# Antibody substitutions against a GIY-YIG nuclease family protein

The target is a bacterial GIY-YIG nuclease family protein.

Target sequence: MTFYVYAIQSMSGRIYIGQTADFEKRLALHNAGAVSPTRHDRPWTLRKLQAFGTREQARYLERCLKRSRGSRQKWLATK

Starting Fv, numbered sequentially along each chain: VH: EVQLVESGGGLVQPGGSLRLSCAASGFDLENYFIHWVRQAPGKGLEWVASILAFVDLTSYADSVKGRFTISADTSKNTAYLQMNSLRAEDTAVYYCARLFALAFDYWGQGTLVTVSS VL: DIQMTQSPSSLSASVGDRVTITCRASQSASNFLAWYQQKPGKAPKLLIYSTSSLQSGVPSRFSGSRSGTDFTLTISSLQPEDFATYYCQQRSGSSYTFGQGTKVEIK

Backbone model:
Amino acid sequence: MTFYVYAIQSMSGRIYIGQTADFEKRLALHNAGAVSPTRHDRPWTLRKLQAFGTREQARYLERCLKRSRGSRQKWLATK
Amino acid sequence: EVQLVESGGGLVQPGGSLRLSCAASGFDLENYFIHWVRQAPGKGLEWVASILAFVDLTSYADSVKGRFTISADTSKNTAYLQMNSLRAEDTAVYYCARLFALAFDYWGQGTLVTVSS
Amino acid sequence: DIQMTQSPSSLSASVGDRVTITCRASQSASNFLAWYQQKPGKAPKLLIYSTSSLQSGVPSRFSGSRSGTDFTLTISSLQPEDFATYYCQQRSGSSYTFGQGTKVEIK
């Protein structure tokens, strides 16, 4: 089973970081207003998506990216 | 304005091949899930395939797995459906559509594929 | 997989009538259900997404609702331009499933 860490970007340029096993559904939830942090700056589009073989690997990266602006900026700078 | 335009339909013999194109404008195709949905003459809608071109993430209906390949060329803002080993039951109007909120918010006009001897 | 059964298959109604079309899911389904209108020779047009959200540019006489596994499209006052076939649509796993369609004829 594949797990993803993703960055999505709003029209205003805001970045949101998340983790999911089903990115198609998760992006739809963001754009439907069903996720509180992203409800008010819709629509959101994909900026980066990285795959992992375990949920633990994906959660670790997600936590690092949420805790550190420098780590987030470095990760976003690569494809 | 958001627009999708299909092309490449035509008449083909059983066992033949055809490539459909879906040219997008008004948005970056790479960042959206793009789908193919078909409709046999006088019949309902049937989902065929999807792609998220950003990471080449694809899925297919069981009826077309192994025969059809969805792809994209992001430099041309265009998705493709390569159809191989065509059968009479593949005869349909083929639409491309953009996904939003797990619904198809924009559709092309469709392109007709006829598989007949 | 979730199968969607629409009812009725067809109906005939007068301008001004209230029309309801039902889509029943074969099992528990998410609120990500969409309704489409299709006129002869044209592509489908999105009317309702996420059960009850009206797509931009769609007249307010169209509405969507849910009760359990039954999803309903309502046209509050039928207009001549509403002659069309209507489809519901759901996602199941990575697949997308459409109802068989409901043809609406104007008397």

All structures and binding effects here are computed, and only experiments could confirm them.

## CDR-H2 and the target strand

Round 1. What does VH Leu52→Phe/Phe54→Tyr/Leu57→Val do?

Prediction: The calculation disfavors it. In the parent sequence, VH Leu52 rests against target Phe23 and Leu46, VH Phe54 lies along target Leu46, Arg47 and Lys48, and VH Leu57 grazes target Tyr4. The variant has no reliable placement. The larger side chains may crowd the strand, but no substitution is isolated.

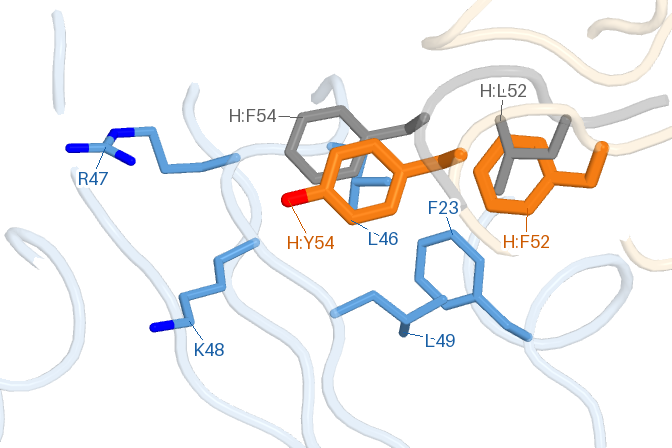
VH Phe54→Tyr/Leu52→Phe near target Phe23 and Leu46 to Leu49, with old side chains gray, new ones orange and target residues blue. Here and below, any dashes link polar atoms that lie close in one sampled model; the text follows the consensus of the predictions, so the two can differ.

Round 2. What about VH Phe54→Gln alone?

Prediction: It is strongly favored and enters the parent sequence. Glutamine keeps the ring's contact with target Leu46 and adds hydrogen bonds to the backbone of target Arg47 and Leu49. An amide can pair with exposed backbone groups where phenylalanine cannot, which probably explains the gain.

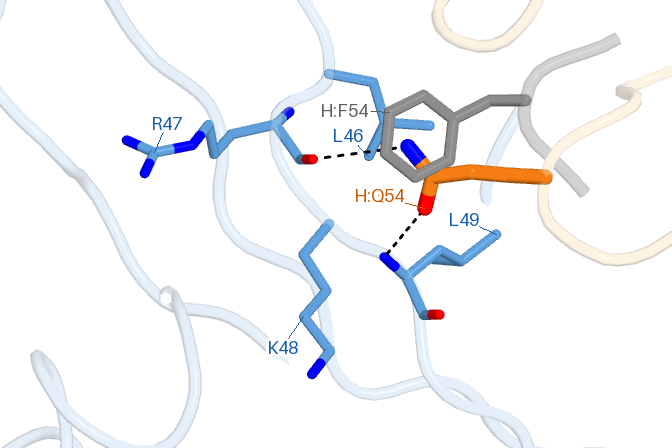
VH Phe54→Gln beside target Leu46, Arg47, Lys48 and Leu49.

## The loops around the target helix

Round 3. How does VH Glu30→Met/Phe100→Gln with VL Arg91→Lys fare?

Prediction: The calculation strongly disfavors the set. VH Glu30 only brushes target Leu46, but VH Phe100 covers target Asn31 and Pro43, and VL Arg91 forms salt bridges with target Asp22 and Glu24. No dependable pose remains. Losing the ring could matter, as could losing arginine's broad charged group.

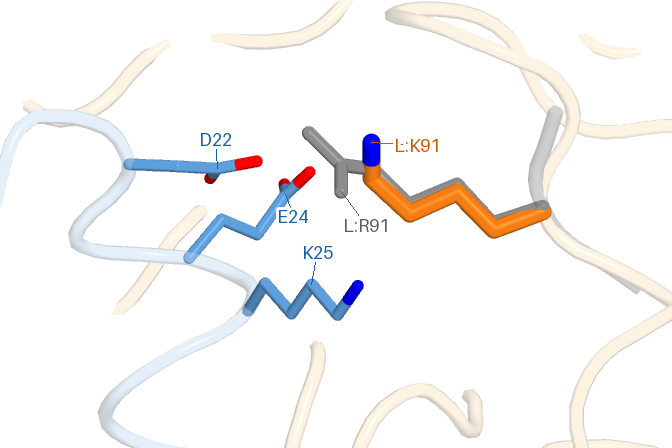
VL Arg91→Lys, overlaid on the parent pose, near target Asp22, Glu24 and Lys25.

Round 4. What follows from VH Asp56→Ser/Leu102→Gly with VL Phe32→Gln?

Prediction: This combination is heavily disfavored. VH Asp56 has no lasting target contact, whereas VH Leu102 meets target Glu24, Lys25 and Ala28, and VL Phe32 covers target Ala28, Leu29 and Ala32. The variant's position is uncertain, perhaps because the helix loses both hydrophobic partners at once.

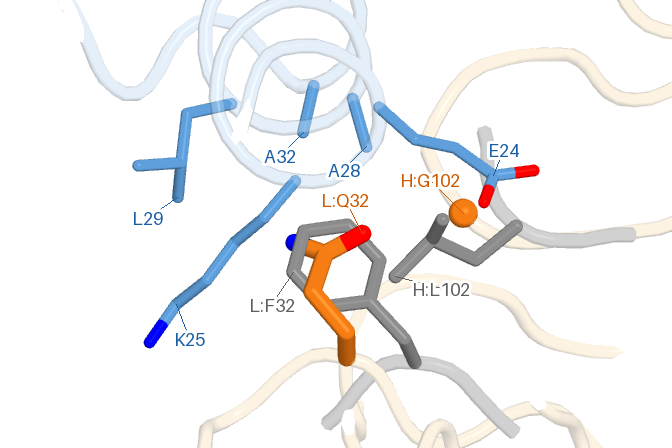
VL Phe32→Gln and VH Leu102→Gly near target Glu24, Lys25, Ala28, Leu29 and Ala32.

Round 5. Does VL Phe32→Leu change the picture?

Prediction: The calculation disfavors it. Leucine reaches target Leu29 but gives up the ring's contacts with Ala28 and Ala32. Farther away, VH Asn31 leaves target Leu46 and VH Gln54 loses its backbone hydrogen bonds, suggesting that a change at the helix can unsettle the strand contacts.

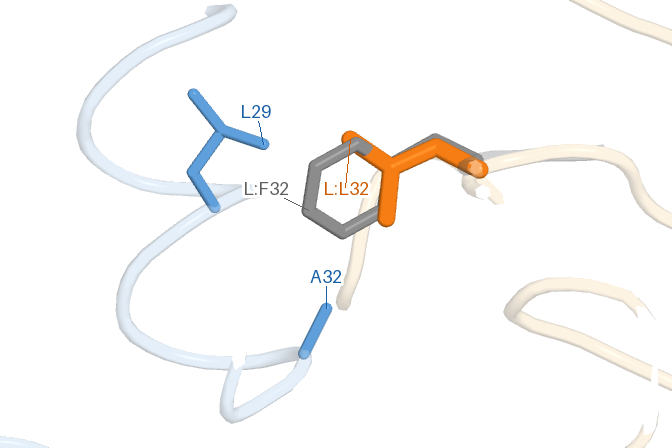
VL Phe32→Leu near target Leu29 and Ala32, with the parent overlaid on the new pose.

Round 6. What happens with VH Asn31→Ala and VL Phe32→Ile/Tyr96→Ile?

Prediction: The set is strongly disfavored, and no clear binding mode emerges. The parent has VH Asn31 against target Leu46, VL Phe32 on the helix, and VL Tyr96 hydrogen-bonded to target Glu24. Isoleucine cannot supply that bond, one possible cost among several.

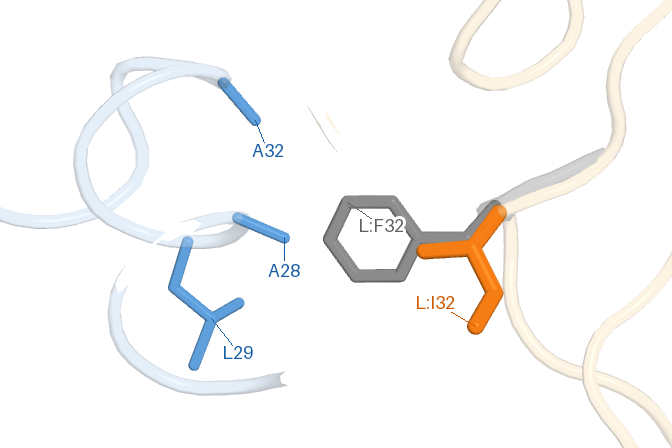
VL Phe32→Ile, overlaid on the parent pose, near target Ala28, Leu29 and Ala32.

## Target Glu24 and the surrounding surface

Round 7. How is VH Asn31→Ile/Leu57→Met with VL Tyr96→Asn judged?

Prediction: The calculation again strongly disfavors the variant. It alters the contact of VH Asn31 with target Leu46 and the glancing one of VH Leu57 with target Tyr4. Asparagine at VL 96 is polar but may be too short to reach target Glu24. Without a trustworthy pose, the cause stays open.

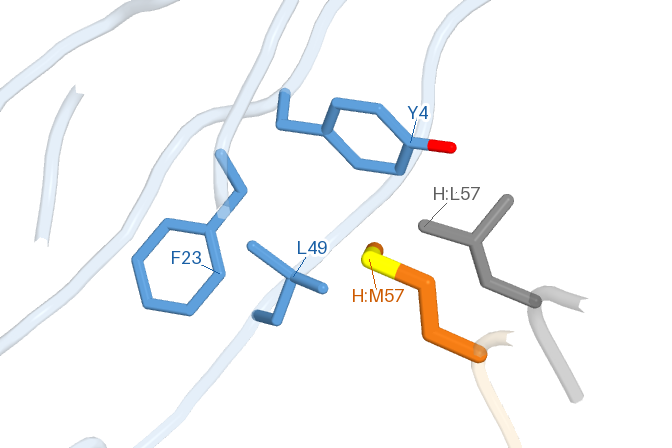
VH Leu57→Met near target Tyr4, Phe23 and Leu49.

Round 8. What comes of VH Phe33→Leu/Gln54→Asn with VL Tyr96→Phe?

Prediction: It is neither favored nor disfavored, so the parent stays. The Fv docks differently. VH 33 moves from target Phe23 and Glu24 to Thr45, and VL 96 trades target Glu24 for Met11. VH Asn54 leaves the strand, touching target Leu27 and Ala28 and hydrogen-bonding to the backbone of Glu24 and Ala28. A similar outcome therefore need not mean interchangeable residues.

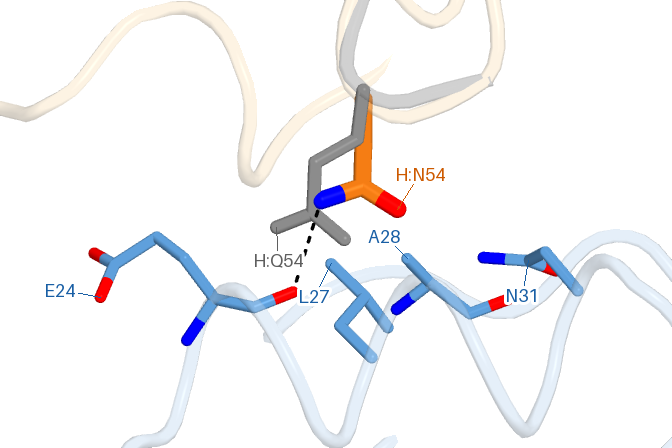
VH Gln54→Asn near target Glu24, Leu27, Ala28 and Asn31, with the parent overlaid on the new pose.

Round 9. What does VH Leu102→Gly with VL Phe32→Leu/Tyr96→Lys bring?

Prediction: The calculation strongly favors it, and all three substitutions join the parent sequence. VL Lys96 replaces tyrosine's hydrogen bond to target Glu24 with a salt bridge. VH Gly102 only skims target Ala28, while VL Leu32 sits against Ala28 and Leu29. VH Asn31 shifts to target Thr45. Target Leu46 loses VH Leu52 but gains VH Val55, and its backbone accepts VH Gln54 as a hydrogen-bond partner, while the bond to target Arg47 disappears.

The added charge pairing is a plausible benefit, perhaps helped by the room glycine leaves, but neither is tested alone. VL Leu32 was disfavored by itself, so context appears to matter.

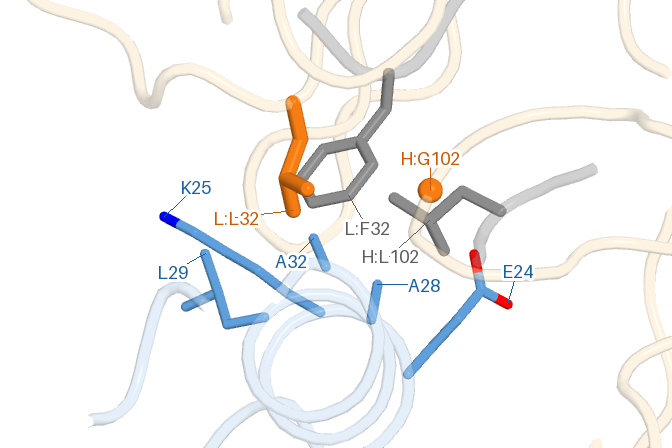
VL Phe32→Leu and VH Leu102→Gly near target Glu24, Lys25, Ala28, Leu29 and Ala32.

## CDR-H3 and the end of the helix

Round 10. What is the effect of VH Phe100→Arg?

Prediction: This single substitution is strongly disfavored. Phenylalanine lies against target Asn31 and Pro43, whereas the arginine variant has no convincing pose. A flat, nonpolar ring probably suits the proline surface better than a flexible, charged chain.

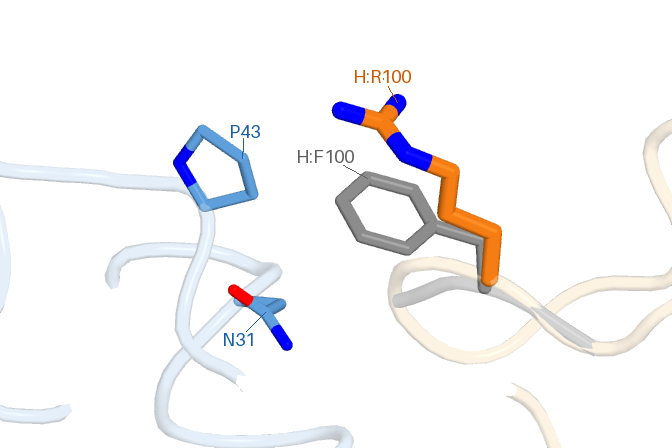
VH Phe100→Arg, overlaid on the parent pose, near target Asn31 and Pro43.

Round 11. And VH Phe100→Trp with VL Ser50→Glu/Ser92→Tyr?

Prediction: The calculation heavily disfavors this too. VL Ser50 and Ser92 sit at the fringe, brushing target Ala32 and Lys25 respectively. Tryptophan keeps a ring at VH 100, yet the complex cannot be placed reliably. All three side chains grow, so crowding is possible at any of them.

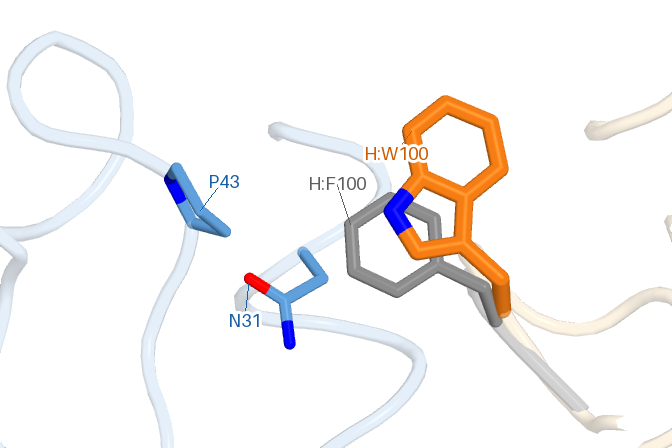
VH Phe100→Trp, overlaid on the parent pose, near target Asn31 and Pro43.

Round 12. How does VH Leu57→Ile/Ala101→Pro/Gly102→Val compare?

Prediction: It is strongly disfavored. VH Ile57 settles against target Tyr4, VH Pro101 keeps alanine's contact with target Asn31 but exchanges Ala32 for Pro43, and VH Val102 reaches target Asn31. VH Leu52 and Phe100 gain contacts with target Leu46 and Thr45 respectively.

However, VH Asn31 leaves target Thr45, and target Leu46 loses both VH Val55 and the hydrogen bond from VH Gln54. The new packing apparently fails to offset those losses or a stiffer CDR-H3.

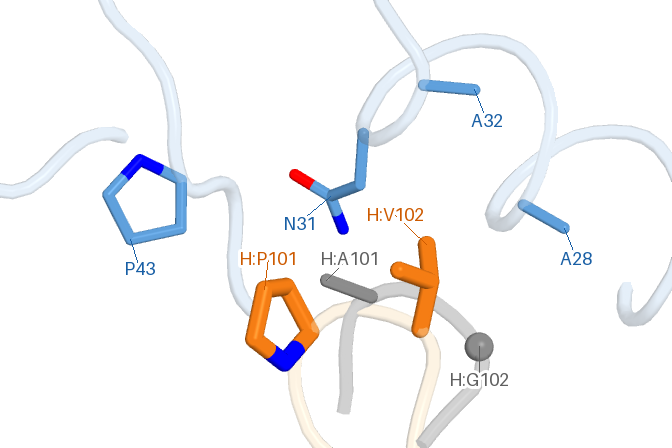
VH Ala101→Pro/Gly102→Val near target Ala28, Asn31, Ala32 and Pro43, with the parent overlaid on the new pose.

## The VH and VL contacts across the site

Round 13. What does VH Phe33→Ile do?

Prediction: The calculation strongly disfavors it. The parent's ring lies against target Phe23 and Glu24, and with isoleucine the docking becomes uncertain. A shorter, branched side chain probably cannot replace that broad aromatic contact. Leucine here, in round 8, came with a different pose.

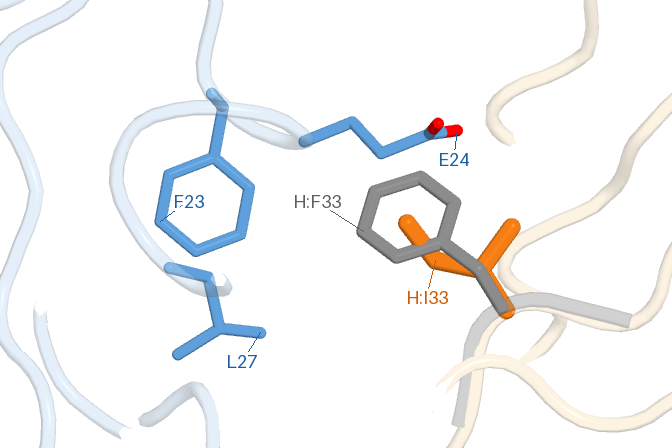
VH Phe33→Ile, overlaid on the parent pose, near target Phe23, Glu24 and Leu27.

Round 14. How about VH Val55→Ile?

Prediction: It is disfavored. Isoleucine keeps valine's contact with target Leu46 and extends to Leu49. The contacts do not explain the result, but they show that touching more of the target is not automatically an improvement.

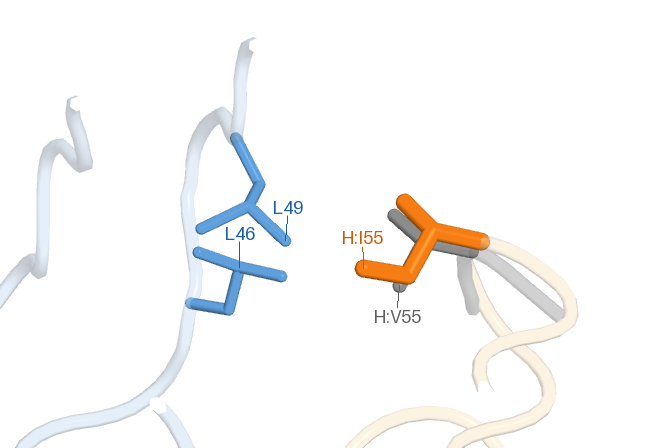
VH Val55→Ile beside target Leu46 and Leu49.

Round 15. What results from VH Asn31→Thr/Gly102→Leu with VL Lys96→Tyr?

Prediction: The set is heavily disfavored and yields no credible pose. It changes the VH residue touching target Thr45, restores bulk near target Ala28 and removes the lysine's salt bridge to target Glu24. This fits a role for VH Gly102 or VL Lys96, although the threonine could also be responsible.

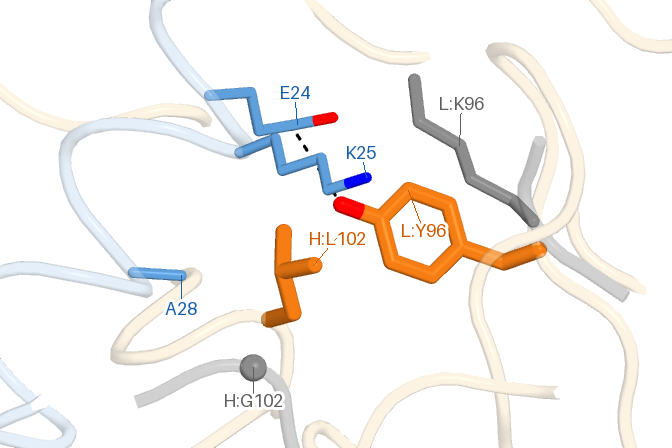
VH Gly102→Leu and VL Lys96→Tyr near target Glu24, Lys25 and Ala28.

Round 16. What happens with VH Phe100→Thr and VL Gly93→His/Ser94→Tyr?

Prediction: The calculation strongly disfavors it, and the pose shifts. VH 100 leaves target Asn31 and Pro43 and only grazes Asp22. VL 93 loses its faint contacts with target Asp22 and Lys25, while VL 94 drifts from target Asp22 to brush Leu27 and Asn31. Losing the ring may contribute, alongside the bulkier CDR-L3.

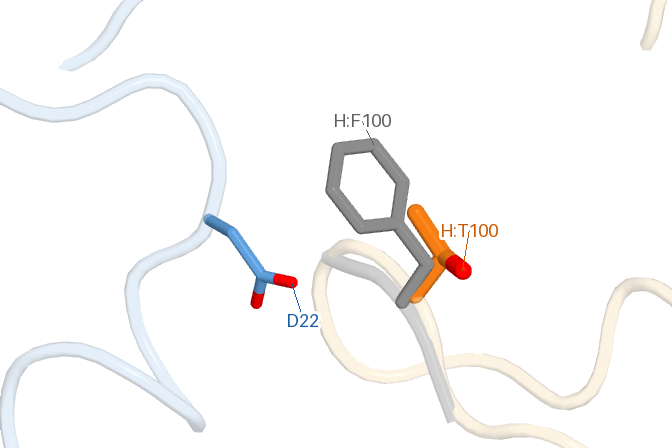
VH Phe100→Thr near target Asp22, with the parent overlaid on the new pose.

## What this target wants from a binder

The best design comes from round 9 and carries VH Phe54→Gln/Leu102→Gly and VL Phe32→Leu/Tyr96→Lys. The calculation strongly favors it over the start and models its interface with confidence.

Final sequence: VH: EVQLVESGGGLVQPGGSLRLSCAASGFDLENYFIHWVRQAPGKGLEWVASILAQVDLTSYADSVKGRFTISADTSKNTAYLQMNSLRAEDTAVYYCARLFAGAFDYWGQGTLVTVSS VL: DIQMTQSPSSLSASVGDRVTITCRASQSASNLLAWYQQKPGKAPKLLIYSTSSLQSGVPSRFSGSRSGTDFTLTISSLQPEDFATYYCQQRSGSSKTFGQGTKVEIK

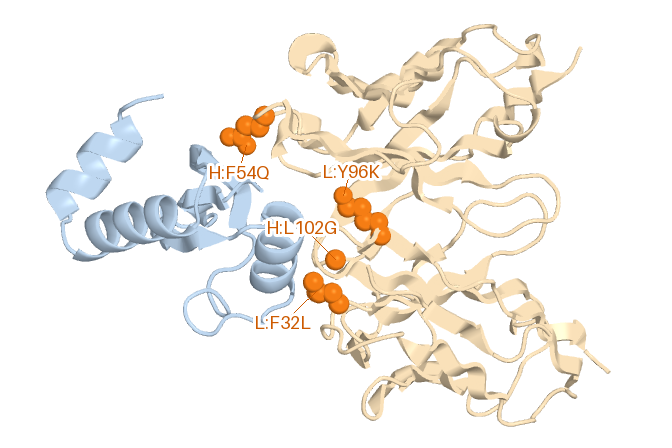
The final complex, with the target pale blue, the binder pale orange and the side chains that differ from the start as orange spheres.

The predictions favor positive charge around target Glu24, supplied by VL Arg91 and Lys96, with VH Leu99 packed alongside. They favor phenylalanine at VH 33, which joins VH Leu52 against target Phe23, and at VH 100, over target Asn31 and Pro43. Along the strand, they favor glutamine at VH 54 to hydrogen-bond with the backbone and valine at VH 55 beside target Leu46.

On the helix, the preferred combination pairs small VH Ala101 and Gly102 with VL Leu32 against target Ala28 and Leu29, though that leucine is favored only together with the other round 9 substitutions. The predictions argue against replacing either VH phenylalanine, enlarging VH 55, or gaining packing at the expense of the polar contacts with the strand and target Glu24.